# Fitting a minibinder to anthranilate synthase component II

Let us begin with a phenylalanine. It sat on a helix of our target, aminodeoxychorismate/anthranilate synthase component II from Saprospiraceae, in a greasy patch shared with two leucines and a proline and bordered by charged residues. A 65-residue minibinder laid two helices across that patch.

The target: MHQRVLIIDHQDSFTYNLVQLLEECGAQVRVIQDKLDQFEVCKDYTKILFSPGPGLPQDYTLMPLILKHFEHNKQILGVCLGHQAIGSYYGAELYNLKQVQHGQRTVIKVLDRDNQSLYQGLEQPFSGGLYHSWALTLDDSVKDLMITCLSNEGVIMGIKHKKYAVEGIQFHPESYNTPGGKKIIQNWLKI

The starting binder: RRFKMSDARAKKFLRKFIKEIFEDDGEFSEEFAKEIFEILMELFPDDPEAQKIIKKAMKEFFKRR

A model of the two together, with the target as the first chain:
Amino acid sequence: MHQRVLIIDHQDSFTYNLVQLLEECGAQVRVIQDKLDQFEVCKDYTKILFSPGPGLPQDYTLMPLILKHFEHNKQILGVCLGHQAIGSYYGAELYNLKQVQHGQRTVIKVLDRDNQSLYQGLEQPFSGGLYHSWALTLDDSVKDLMITCLSNEGVIMGIKHKKYAVEGIQFHPESYNTPGGKKIIQNWLKI
Amino acid sequence: RRFKMSDARAKKFLRKFIKEIFEDDGEFSEEFAKEIFEILMELFPDDPEAQKIIKKAMKEFFKRR
Repeated sequence: MHQRVLIIDHQDSFTYNLVQLLEECGAQVRVIQDKLDQFEVCKDYTKILFSPGPGLPQDYTLMPLILKHFEHNKQILGVCLGHQAIGSYYGAELYNLKQVQHGQRTVIKVLDRDNQSLYQGLEQPFSGGLYHSWALTLDDSVKDLMITCLSNEGVIMGIKHKKYAVEGIQFHPESYNTPGGKKIIQNWLKI
Repeated sequence: RRFKMSDARAKKFLRKFIKEIFEDDGEFSEEFAKEIFEILMELFPDDPEAQKIIKKAMKEFFKRR
């Protein structure tokens, strides 16, 4: 049986590459726009991916509804903007980077060494491609999230919910600059 | 706390949500719209101002139907 994945698209230039990566991993992919009238489509999928995209999480309407309604029984992965939307939903803050990242490669250190983590079987540390101008911080008030990986500079590169199958990654697994990206997607699909 | 009218991000989200509902081409069934408004109410559970705004929008939406 093919793994069926729904992508919530934020008019992102990388969405096509992300579709291709998921299909290479054996997934059947459907893409919908981040629009309220698409909410019913979400009910038919157990795996949902929030795409990268421009702007900030508050510029979009569908992701908080998906999280509120489905956090307990669907597997959700956020990439870049989607990672930021998940973090923000659970109370994390966003800050603007001093240097906008446009195709930079960085070294990422794994903190989540669970045998079912996204990072299982990757070289440690691994390289990730960065294409963002905002990043998350977690203060003590954020009880529901844990940090799964960090850049060498201490920028949060991954988060996951402590109970629900909800995760985010700031880097782009579909990027040429993320050689281990296919393994990360394979690991996510197995969960 | 994270969805309160005192937070500019939550305020922007709520405004955009309501605008989107009223700008659609009438694609929302009554049952779907009720579900969406109920989830929106649940996102602002401890904010009477937000709930008043949402209830007013809900009343306006169903009056047009």

All structures and binding effects here were computed, and none should be taken as an experimental result. Each step was compared with the parent sequence, the best design up to that point. Mutations always refer to the binder.

## 1. F13N

Binder F13, in the first helix, rested against target T61 and P64. With F13N, predicted affinity decreased sharply, and no reliable binding pose emerged. A small polar amide probably could not replace a ring's broad contact with proline.

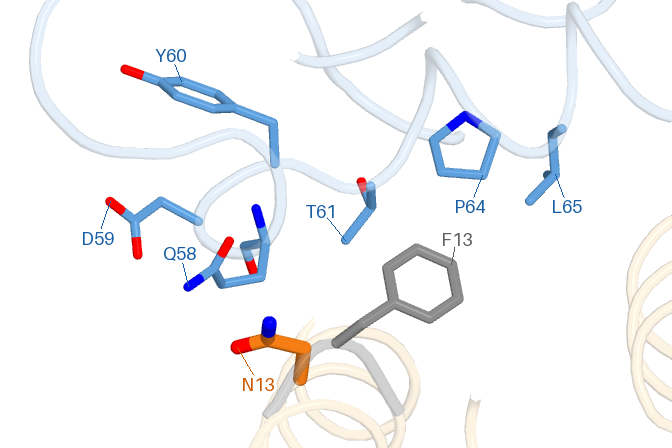
F13N near target T61 and P64, with the variant overlaid on the earlier pose; old side chains are gray, new ones orange and target residues blue. In every panel, a dashed line is a polar contact in that particular model; the text counts only contacts that most of the models share.

## 2. F28V

F28V changed a loop residue lying against target L36 and D37. It came out far behind in the prediction, with the binder's placement left uncertain. Valine is hydrophobic too, so the missing ingredient was probably reach or ring surface.

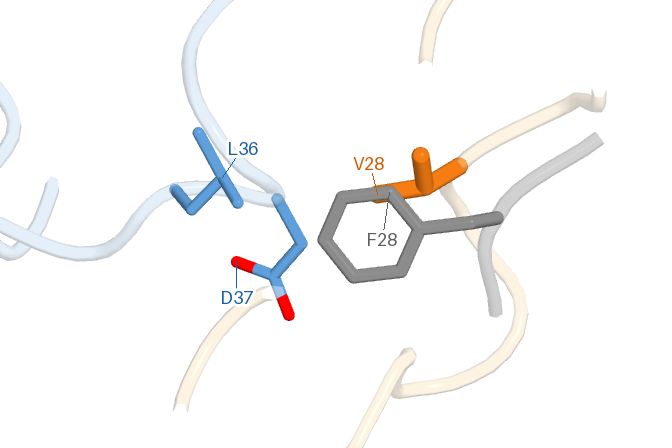
F28V beside target L36 and D37.

## 3. R2G

Near the binder's N-terminus, R2 only grazed target Y89, Y90 and G91. R2G improved predicted binding and entered the parent sequence. Glycine made no lasting contact, but binder R9 gained a hydrogen bond to the target's A92 backbone, while first-helix packing saw both gains and losses. A more flexible tail may have let its neighbors settle.

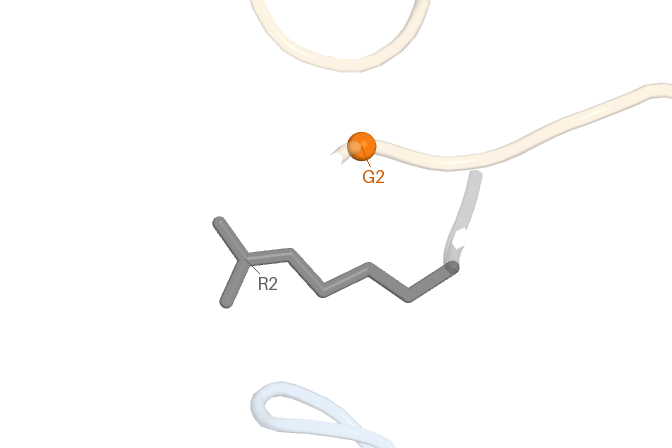
R2G, with the old binder overlaid on the new pose and no target residue near enough to draw.

## 4. F13M + K16Q

Two first-helix residues changed together: F13, against target T61 and P64, and K16, against D59. Predicted binding was greatly reduced. Methionine kept only P64, and glutamine moved to T61. Losing the ring would fit step 1, although removing a positive charge beside an aspartate may also have mattered.

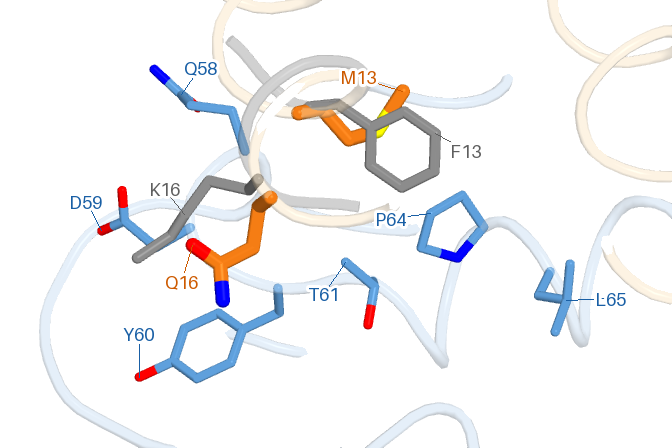
F13M + K16Q with target D59, T61 and P64.

## 5. E42Y

In the second helix, binder E42 leaned on target K68. E42Y came out well behind in the prediction. Tyrosine still touched the lysine, so the contacts offered little explanation, though an acid may simply suit that positive neighbor better.

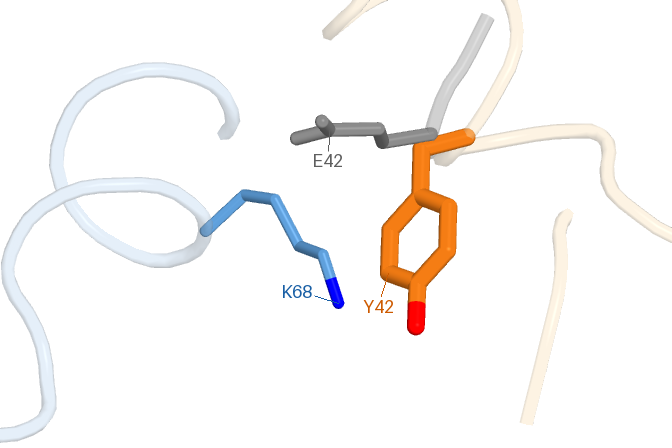
E42Y next to target K68.

## 6. E35F

Binder E35, also in the second helix, formed a salt bridge with target K43 but sat near the like charge of E40. With E35F, predicted binding was essentially unchanged, and the parent sequence stayed. The ring met target F39 and H69 instead. New packing and relief from repulsion may have offset the lost bridge.

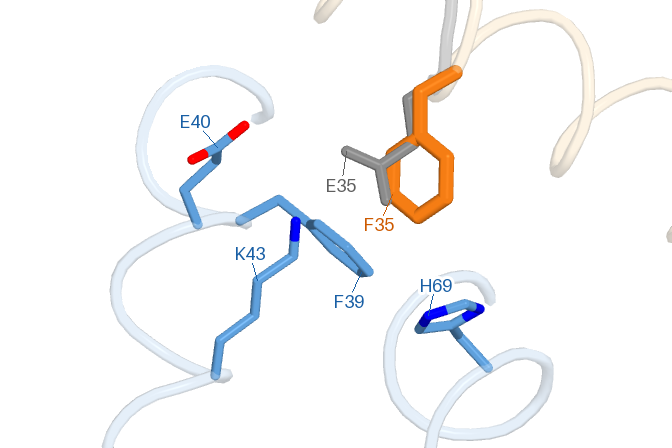
E35F among target F39, E40, K43 and H69.

## 7. L43F

Farther along that helix, binder L43 nestled among target P64, K68 and Y89. Predicted affinity decreased steeply with L43F. The ring kept P64 and Y89 but lost K68, and binder F3 lost its own hold on P64 and Y89. The bulkier side chain probably crowded a shared space.

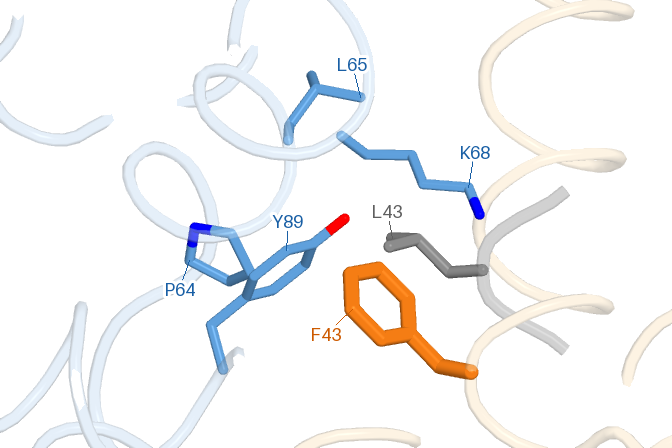
L43F with target P64, K68 and Y89.

## 8. R9K + E20T

Both mutations fell in the first helix. R9 touched target Q58, hydrogen-bonded to the A92 backbone and formed a salt bridge with E93. E20 touched target K35, L36 and T61, hydrogen-bonding to T61 and the L36 backbone.

The pair came out far behind in the prediction. Lysine retained only the salt bridge, and threonine only the L36 packing. The vanished hydrogen bonds were a likely cause, but the two effects could not be separated.

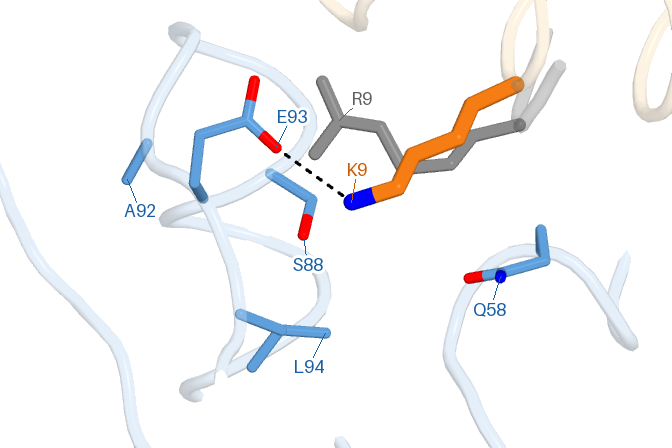
R9K near target Q58, A92 and E93.

## 9. M5L + E27K

Binder M5, in the N-terminal loop, had no regular target contact, while first-helix E27 faced a like charge in target D37. Predicted affinity increased, and both mutations were carried forward. L5 remained off the interface, whereas K27 packed against D37 and formed a salt bridge. Turning repulsion into attraction was the plausible reason, though neither mutation was tested alone.

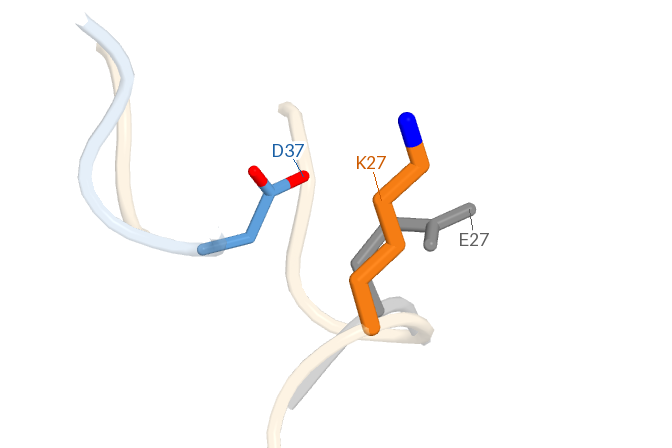
E27K beside target D37.

## 10. I21L + L43R

First-helix I21 just brushed target L36, and L43 occupied its spot among target P64, K68 and Y89. Changing both greatly reduced predicted binding. L21 settled against L36, but R43 made only glancing contact with P64 and Y89, and binder F3 again lost both. The echo of step 7 suggested, without proving, that a long charged residue suited this spot poorly.

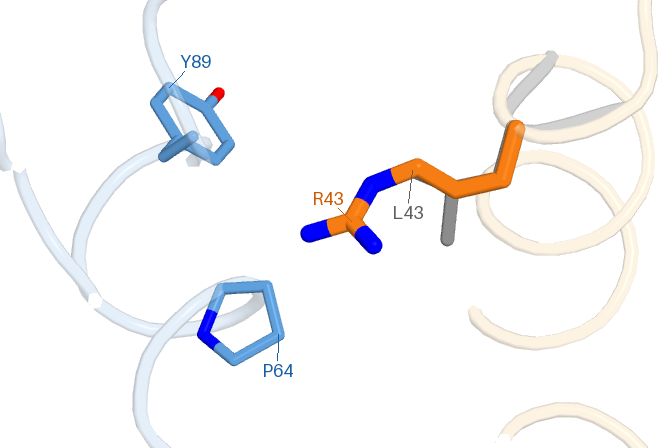
L43R near target P64 and Y89, with the old binder overlaid on the new pose.

## 11. F3Y

F3Y added a hydroxyl to the binder's loop ring that lay against target P64 and Y89. Predicted binding stayed about level, so F3 was retained. Tyrosine made the same contacts, suggesting that the ring did the work.

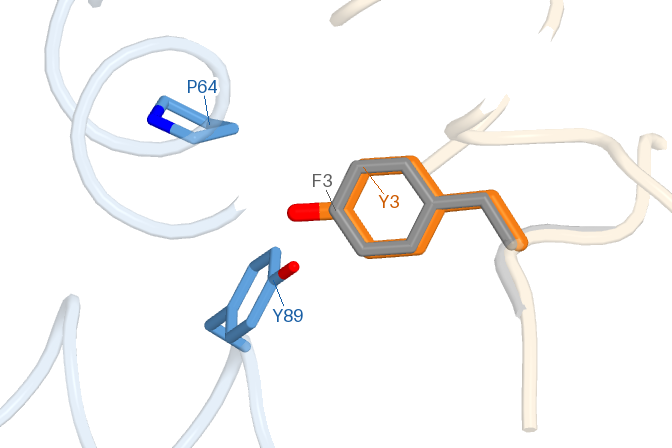
F3Y against target P64 and Y89.

## 12. R9Q + K16M

Binder R9 engaged target Q58, A92 and E93, and K16 touched D59. With both replaced, predicted affinity decreased markedly. The pose shifted: Q9 hardly reached Q58, M16 lay against D59 and Y60, and binder K12 lost its salt bridge to D59. Removing two positive charges from this acidic edge probably loosened the helix.

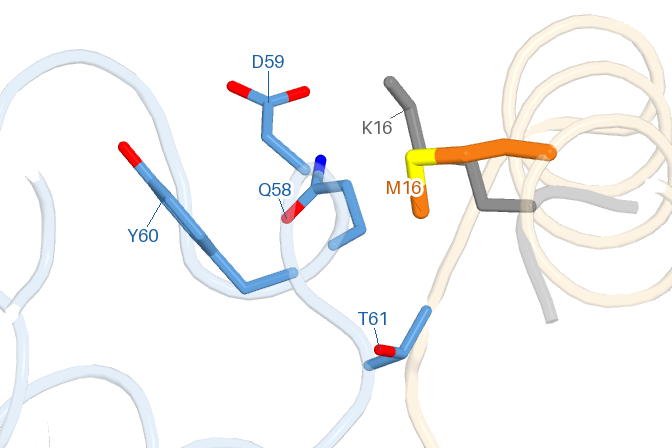
K16M beside target D59 and Y60.

## 13. F28D

We return to the binder's loop ring against target L36 and D37. F28D fell far behind in the prediction. Aspartate made no stable contact, and binder K27 lost its bridge to D37. Like valine, it lacked the ring's surface, and it probably added repulsion from D37.

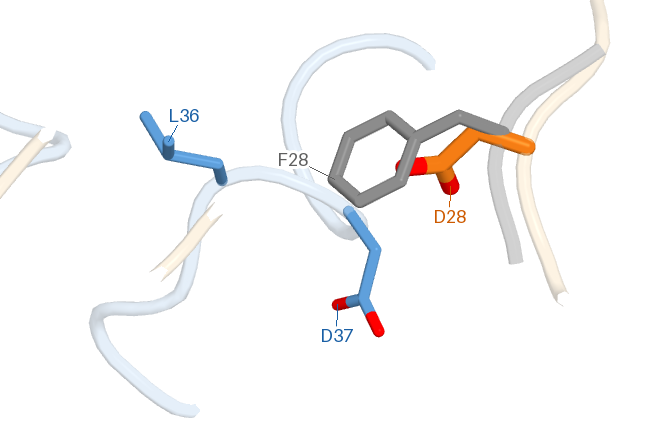
F28D near target L36 and D37.

## 14. F17N + E42D

Binder F17 reached from the first helix to target L36 and L65, while E42 touched K68. Predicted binding was reduced. N17 kept L36 and traded L65 for T61, hydrogen-bonding to its backbone, and D42 made a backbone hydrogen bond with K68. These bonds perhaps failed to repay the lost hydrophobic packing, though either mutation could have been responsible.

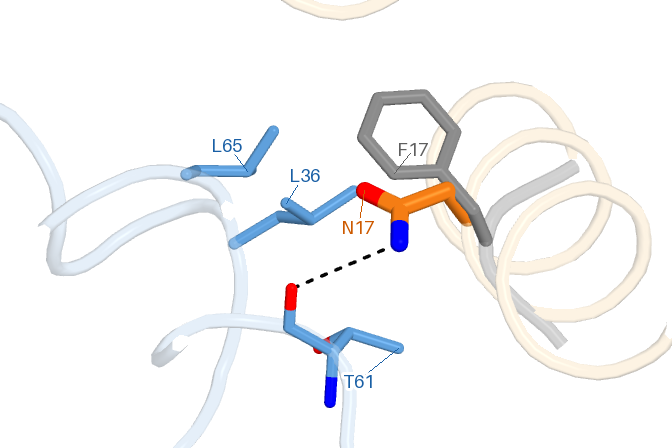
F17N among target L36, T61 and L65.

## 15. I39H

Binder I39, in the second helix, fitted among target F39, L65, K68 and H69. I39H brought a large decrease in predicted affinity. Histidine hydrogen-bonded to H69 but lost K68, and binder I36 let go of target L65. A polar ring was probably a poor match for this largely greasy spot.

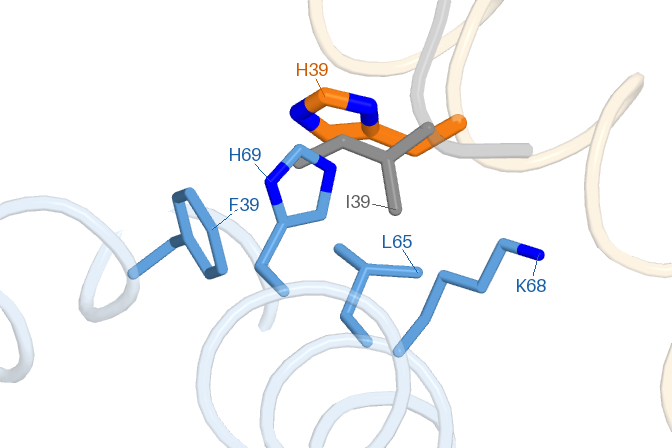
I39H among target F39, L65, K68 and H69.

## 16. F32L

Binder F32, early in the second helix, lay against target D37, F39 and E40. F32L came out ahead in the prediction and joined the parent sequence. Leucine kept all three partners, and binder E35 now reached target F39. The smaller side chain may have allowed a snugger fit.

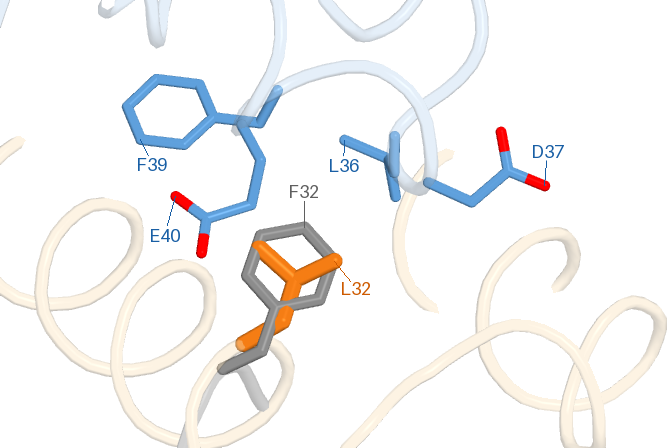
F32L with target D37, F39 and E40.

## 17. E20Q + I39E

Binder E20 held target K35, L36 and T61, and I39 sat among target F39, L65, K68 and H69. Predicted binding was strongly reduced. Q20 lost K35 and the hydrogen bond to the L36 backbone. Binder E39 hydrogen-bonded to H69 but gave up F39 and K68. Either could have hurt, although polarity at position 39 had already fared badly.

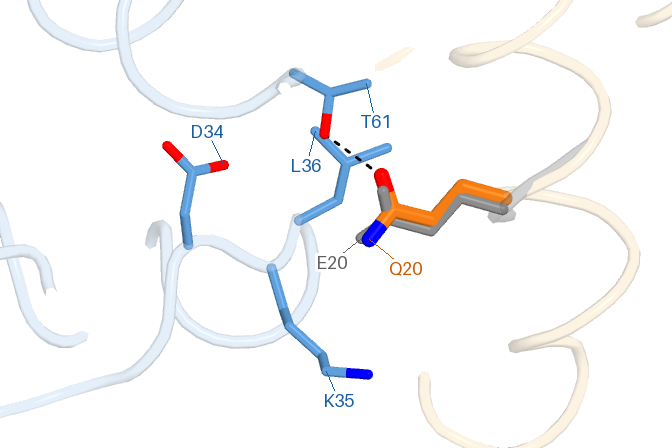
E20Q near target K35, L36 and T61.

## 18. I39L

I39L offered an isomer to the same target residues, F39, L65, K68 and H69. Predicted affinity was little changed, and isoleucine stayed. Leucine kept every partner except K68. Since histidine had also lost K68, hydrophobic character seemed more important than that contact.

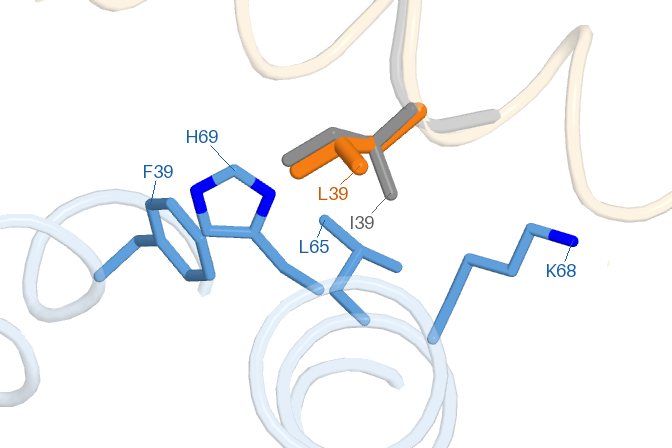
I39L among target F39, L65, K68 and H69.

## What this target wanted

The best design carried R2G + M5L + E27K + F32L and came out far ahead of the start in the prediction, with a confidently modelled interface.

Its sequence: RGFKLSDARAKKFLRKFIKEIFEDDGKFSEELAKEIFEILMELFPDDPEAQKIIKKAMKEFFKRR

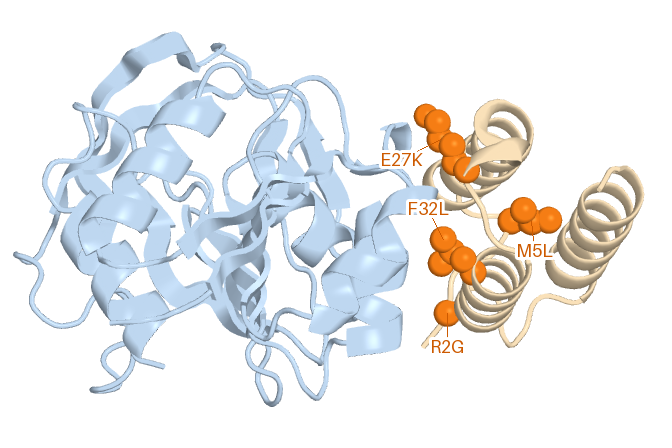
The final complex, with the target pale blue, the binder pale orange and side chains changed from the start as orange spheres.

The predictions favored a hydrophobic center with side chains sized to their places. On the binder, that meant phenylalanine at 13 over target P64 and at 28 against L36, probably another at 17, and either phenylalanine or tyrosine at 3. The second helix did best with aliphatic residues: leucine at 32 and isoleucine or leucine at 39 around target F39, and leucine at 43 beside P64 and Y89.

At the rim, they favored binder R9 toward target E93, lysines toward D59, E20 bonding to L36 and T61, and E42 beside K68. They also favored K27 facing target D37, although the final model showed packing there without the salt bridge. Most of this rim evidence came from paired mutations and was less certain.

The predictions argued against shrinking the binder's rings at 13 and 28, adding bulk at 43, and placing polar groups in the greasy center, even where they gained a hydrogen bond.